# Mutating a minibinder against translation initiation factor SUI1

The target was translation initiation factor SUI1.

Target sequence: MARPNKNMFEMGADFDDGWQSDNKGKEKAAGSKEIKAPEKHQLHFAKEKRRGKVVTIVKPFYLSESELKKLLKQLKSKLGTGGTHKENTLEFQGELQEKLKTALEALGFRFKR

Starting binder sequence: DEEEEESEEDVRRFARYYYRNLYNADREEVRRMIRRTRRRLARIEDEESDRYWRLEWLLKDAREHLLDEFGEEFEEEEEEQ

In silico complex, binder last:
Amino acid sequence: MARPNKNMFEMGADFDDGWQSDNKGKEKAAGSKEIKAPEKHQLHFAKEKRRGKVVTIVKPFYLSESELKKLLKQLKSKLGTGGTHKENTLEFQGELQEKLKTALEALGFRFKR
Amino acid sequence: DEEEEESEEDVRRFARYYYRNLYNADREEVRRMIRRTRRRLARIEDEESDRYWRLEWLLKDAREHLLDEFGEEFEEEEEEQ
């Protein structure tokens, strides 16, 4: 009995507000509270070993705390593994770089080269 | 019956199943998940093991979900079995 997530699709349609006040030179000074559409992200992975266990890290996210928490829950459910967030970063148990990239790209996120 | 050693595979499968269902579970199911996870944790002696690490995170996530979604903190007073 899978929930069809159609309600979340409706929220994504309202992201136009953040773009109107953007004058190219002023964005650096006024854009400190940035929320970006998924396609505007440039994510990268990192890996850490903690007591011999691998943690996969992905950052930076430009989402509200509420949005980041929802994304984290969605990814934990899809991957069947634990995770946590810190500031603009998500961390997951295990070596999950390929699975995370696939899932995040399916949601519209982009990765840094 | 299999009280000797849960394999790492068994714990991994347990955690995977619970994470797939946690955020769609109703209140009673989440409480049941917490109790079962705590019981399994109590049987693991090696707190540095991968098994312990996975269950510890699951327990934390399930307790947070119970509080965030249902407004309840898990209480330990009902350990019947």

All structures and binding effects here were computed, not measured.

## R20H and D50E

The binder's R20, in helix 1, only brushed target S77 and G80, while D50, in helix 3, grazed target K53. Relative to the starting binder, this pair of mutations was predicted to benefit binding.

H20 formed a hydrogen bond to the backbone of target S77, whereas E50 still only grazed K53. Binder D61 stopped packing against target K76 but kept their salt bridge. The compact histidine plausibly suited the exposed backbone better than a long, flexible arginine, though neither mutation was tested alone. This variant became the working design.

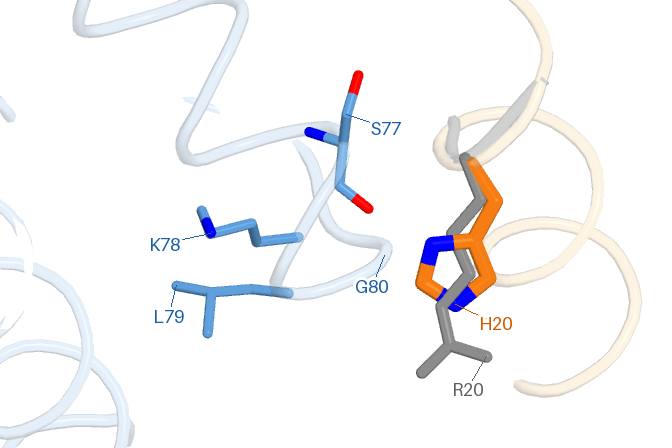
R20H beside target S77, K78, L79 and G80, with the old binder laid onto the new pose, the old side chain gray, the new one orange and target residues blue. Throughout, dashed lines are the polar contacts of just the one model drawn; the text goes by what most predictions agree on, which may be fewer bonds.

## E48T and D61E

Binder loop residue E48 made a backbone hydrogen bond to target K53, and D61, in helix 3, paired with target K76. With both mutations, predicted binding deteriorated sharply, and neither was kept.

Both bonds survived, and E61 also reached target G82 and the backbone of G83. However, binder Y19 lost contacts with target K76 and S77, and binder W53 lost target V55. The longer acid may have nudged these aromatic rings out of place.

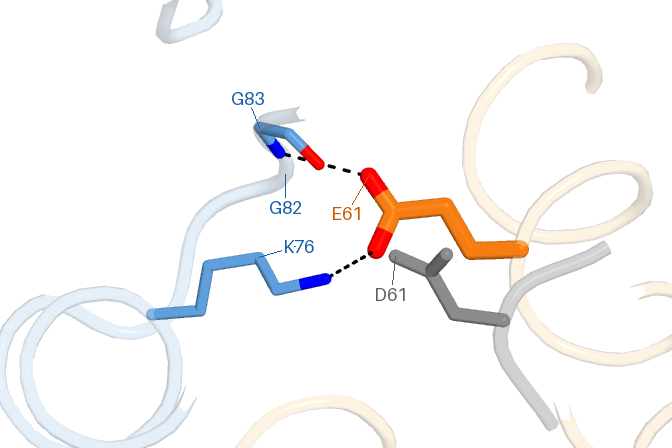
D61E with target K76, G82 and G83.

## E3P and R54L

The binder's E3, in a loop, had no lasting target contact, and R54, in helix 3, lightly touched target T81, Q93 and G94. With the binder carrying E3P and R54L, affinity was expected to fall steeply, so the working design stayed unchanged.

L54 skimmed target G82 and Q93. Helix 1 gained some packing, but its Y19 and H20 lost their hydrogen bonds to target S77, and its R12 approached the like-charged target K99. Leucine may have been a poor fit for this polar patch.

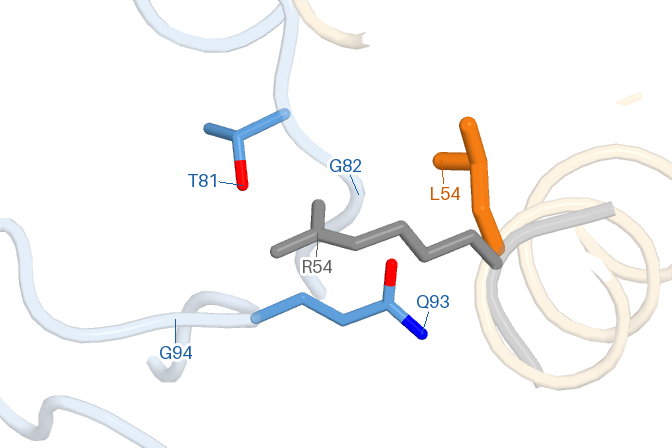
R54L with target T81, G82, Q93 and G94.

## Y23Q and W53Q

In helix 1, binder Y23 lay against target K73 and K76 and hydrogen-bonded to the latter. In helix 3, binder W53 covered target K53, V55 and Q93, with a backbone hydrogen bond to Q93. From the modelling, one would expect this variant to bind far more weakly than the working design, and it was dropped.

Of those partners, binder Q23 kept only K73 and binder Q53 only K53. A new salt bridge from binder E69 to target K73 apparently could not replace the broad surfaces that rings offer to lysine's hydrocarbon stem and to valine.

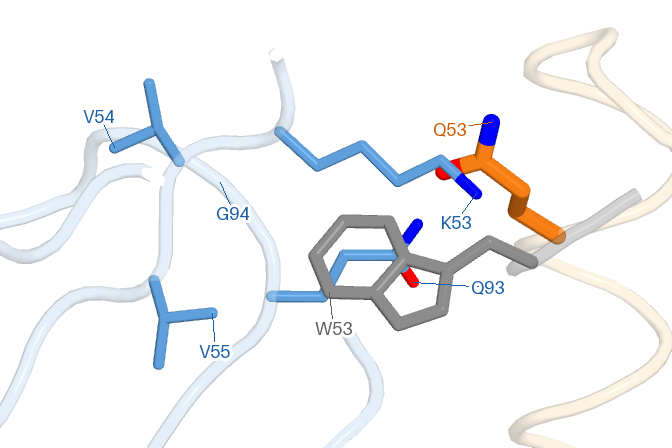
W53Q with target K53, V54, V55, Q93 and G94.

## Y23F and R54K

Binder Y23 both packed against and hydrogen-bonded to target K76, while R54 sat loosely by target T81, Q93 and G94. In this variant, the modelled interaction was greatly weakened, and both mutations were discarded.

F23 retained the packing but, lacking a hydroxyl, lost the hydrogen bond. K54 preserved the charge and a light touch on T81 and Q93. Binder Y19 also lost its backbone bond to target S77. The missing hydroxyl was a plausible cause, though the loss of arginine could have mattered too.

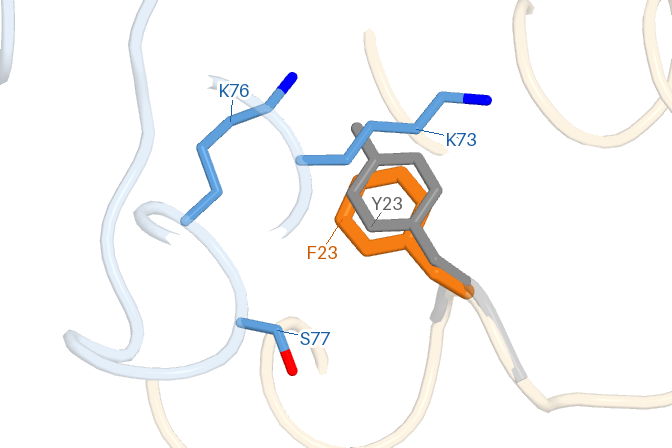
Y23F with target K73, K76 and S77.

## S49N and W53Y

Binder loop residue S49 grazed target K53, and binder W53 spanned target K53, V55 and Q93. The affinity prediction was a decline from the working design, which stayed in place.

N49 remained marginal. Y53 still met K53 and Q93 but lost V55 and the backbone hydrogen bond. Despite added packing from binder R54 and D61, a single ring seemed too small for this site.

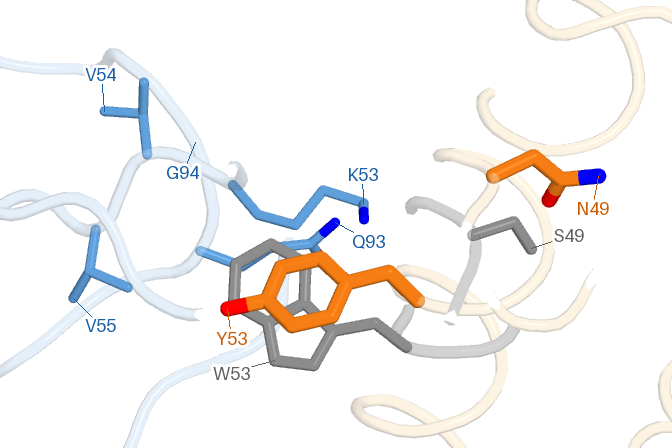
W53Y and S49N with target K53, V54, V55, Q93 and G94.

## L58A and E75G

Neither the binder's L58, in helix 3, nor its loop residue E75 touched the target consistently. Together, the mutations were predicted to be detrimental to binding and were left behind.

The new residues made no steady contact either, yet binder Y19 and H20 lost their hydrogen bonds to target S77. Trimming leucine or adding a flexible glycine may have loosened the fold supporting helix 1.

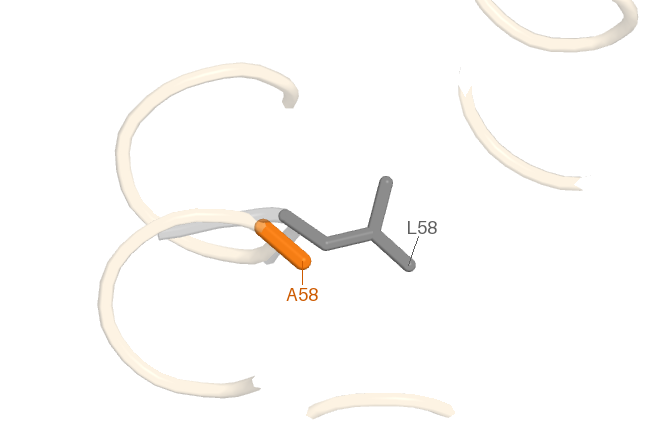
L58A, with no target residue close enough to draw.

## E50N, R54S, E72F and E73R

Binder E50 and R54 made only glancing contacts, with target K53 and around target Q93 respectively, and loop residues E72 and E73 made no steady ones. Computed binding deteriorated severely, and the set was rejected.

N50 now rested against target K53, S54 hardly reached the target, and F72 and R73 stayed clear. Binder W53 lost target V55, which may have contributed, but the contacts did not explain so large a drop.

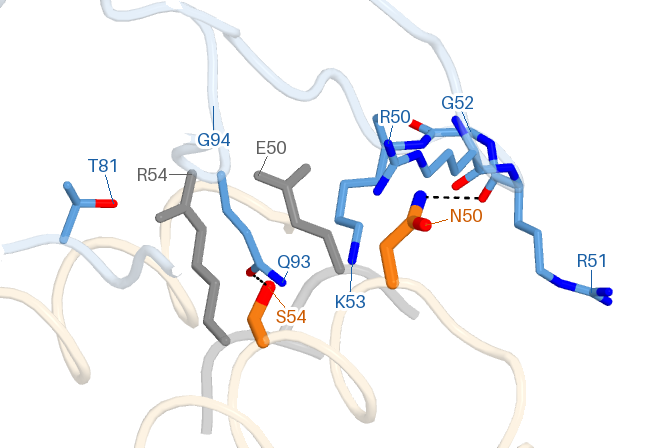
E50N and R54S with target residues including R51, K53, T81 and Q93.

## R16Q, Y23W, W57L and E73K

In the binder's helix 1, R16 leaned on target G80, and Y23 on target K73 and K76. In helix 3, W57 lay across target G82, G83, T84 and Q93, while binder E73 had no regular partner. With all four mutations, affinity was predicted to fall a long way, and none was retained.

Q16 kept G80, L57 kept only G82 and Q93, and binder K73 found no partner. W23 packed against target K73 and S77, giving up K76 entirely. That loss was a reasonable suspect, though it was not isolated.

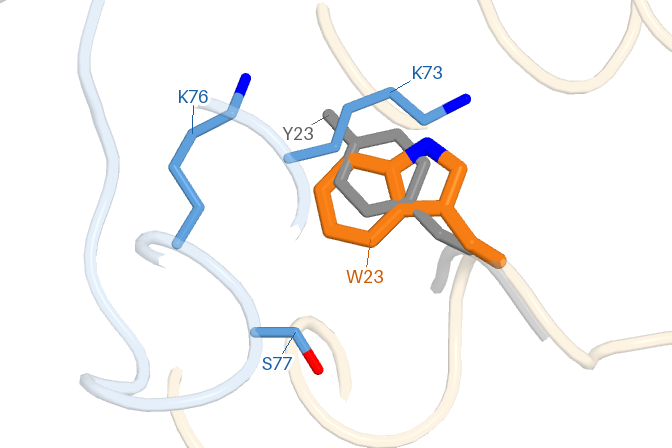
Y23W with target K73, K76 and S77.

## Y23F and R54L

This variant combined mutations at binder Y23, the partner of target K73 and K76, and binder R54, on the fringe of target Q93. It was expected to bind much more weakly than the working design and was set aside.

The binder shifted on the target. F23 held only K73, L54 made little contact, and binder Y19 lost target S77, G80 and G82. Because Y23F again came with a change at position 54, their effects could not be separated.

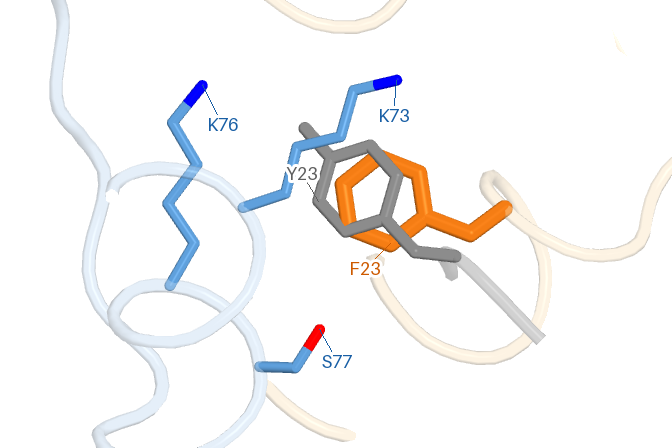
Y23F beside target K73, K76 and S77.

## A15S and D61E

Binder A15, in helix 1, just reached target G80, and D61 formed the salt bridge with target K76. Here the predicted interaction was much weakened, and the working design stood.

S15 remained peripheral. E61 kept the bridge and again bonded to the backbone of target G83. Binder Y19 gained a bond to the backbone of target G82, but H20 lost its bond to that of target S77. Both D61E variants thus lost helix 1 contacts, suggesting that the extra reach came at a price.

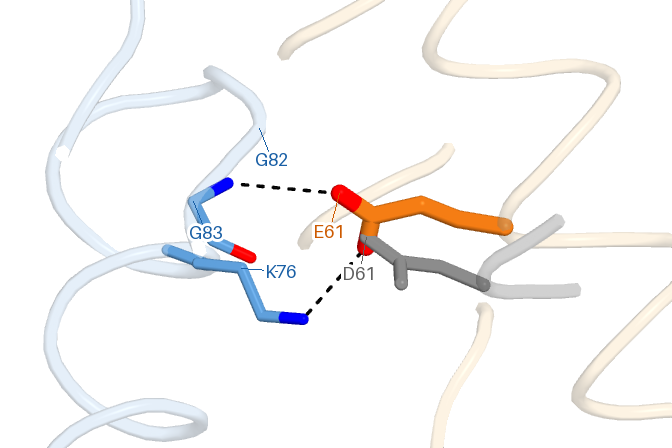
D61E beside target K76, G82 and G83.

## W57M and G71I

Binder W57 covered target G82, G83, T84 and Q93, whereas loop residue G71 had no stable contact. Predicted affinity showed no real departure from the working design, so the mutations were not adopted.

M57 held on to G82 and Q93, and I71 stayed off the target. Flexible methionine apparently supplied enough packing. Leucine had kept the same two partners, hinting that the earlier W57L variant suffered from its other mutations.

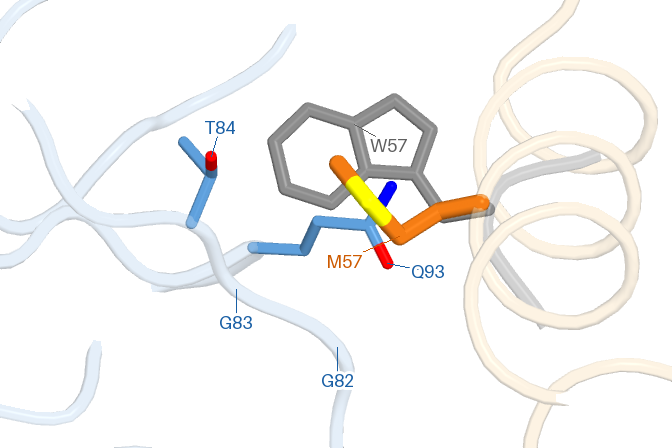
W57M with target G82, G83, T84 and Q93.

## E3P, E47R, K60R and E72D

The binder's loop residues E3, E47 and E72, and K60 in helix 3, all lacked steady target contacts. The four mutations were predicted to be beneficial for binding, and this variant became the working design.

Only R60 reached the target, brushing G83. Elsewhere, binder E48 gained a salt bridge with target R51, and binder R54 settled against target Q93. The benefit may have been indirect, perhaps through E47R repositioning its acidic loop, but no single mutation could be credited. The presence of E3P here also pointed to R54L as the likelier problem in their earlier pairing.

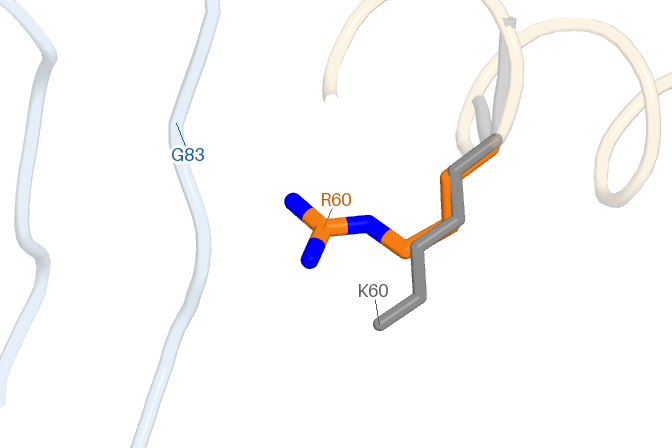
K60R with target G83.

## H20R and E50D

These mutations restored two starting residues. Binder H20 hydrogen-bonded with target S77 and rested on G80, while E50 grazed target K53. Modelled binding deteriorated, so H20 and E50 stayed.

R20 merely brushed S77, and D50 was as marginal as E50. This supported the inference that histidine was the useful half of the pair.

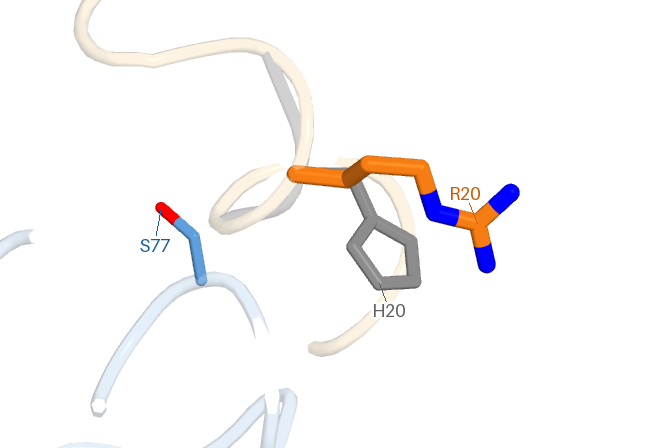
H20R with target S77, the old binder laid onto the new pose.

## Y23W, E48L, W53F and D61Q

Binder Y23 and D61 both engaged target K76, E48 held target R51 and K53, and W53 covered target K53, V55 and Q93. One would expect this variant, on the computed result, to bind far more weakly than the working design, and it was not kept.

The binder could not be placed reliably, so its new contacts were unknown. Removing two salt-bridging acids while reshaping two aromatic anchors probably took away too much at once.

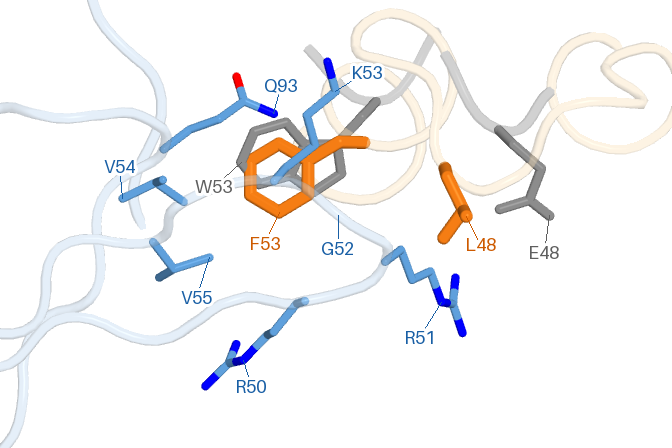
W53F and E48L with target residues including R51, K53, V55 and Q93.

## E45S and E73P

Binder E45 and E73 sat in loops without persistent target contacts. In this variant, the predicted interaction was essentially preserved, and the working design was left as it was.

Neither S45 nor P73 engaged the target, which probably explained the tolerance.

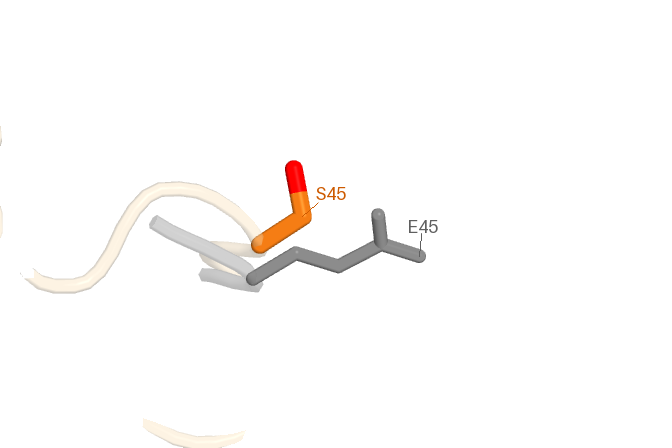
E45S, with no target residue near enough to draw.

## The final design

The best design overall carried R20H and D50E together with E3P, E47R, K60R and E72D. It was predicted to bind far better than the starting binder, with a confidently modelled interface.

Final binder sequence: DEPEEESEEDVRRFARYYYHNLYNADREEVRRMIRRTRRRLARIEDRESERYWRLEWLLRDAREHLLDEFGDEFEEEEEEQ

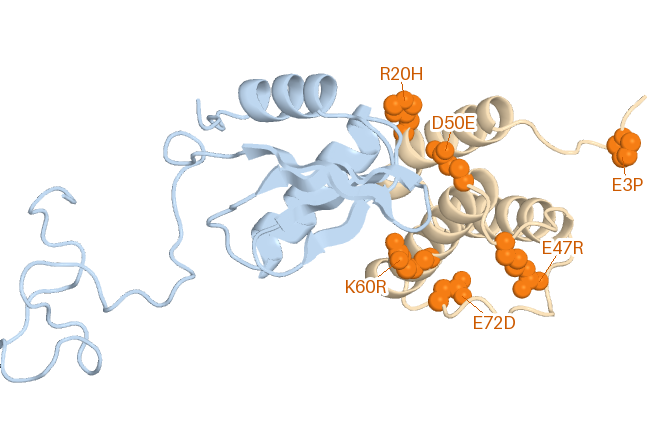
The whole final complex, with the target pale blue, the binder pale orange and side chains that differ from the start as orange spheres.

## What SUI1 wants from a binder

On the binder's helix 1, the predictions favored rings against the target's K73 to G82 stretch: Y19 over K76 and the G80 to G82 loop, H20 bonding to the S77 backbone, and Y23 offering both packing and a hydroxyl to K76. Binder R16 added packing on target G80.

On helix 3, they favored a large aromatic at binder position 53, with tryptophan spanning target K53, V55 and Q93, and an arginine at 54 beside target Q93. Position 57 accepted either tryptophan or methionine. Two binder acids met the target's positive charges, E48 pairing with R51 and the short D61 with K76.

The predictions argued against replacing binder Y23, W53 or R54, lengthening D61, or returning H20 to arginine, although each was tested only alongside other mutations. Positions away from the interface also deserved care: some loop changes were tolerated, but L58A with E75G lowered predicted binding. An added contact was generally a poor trade when it cost helix 1 its hold on target S77.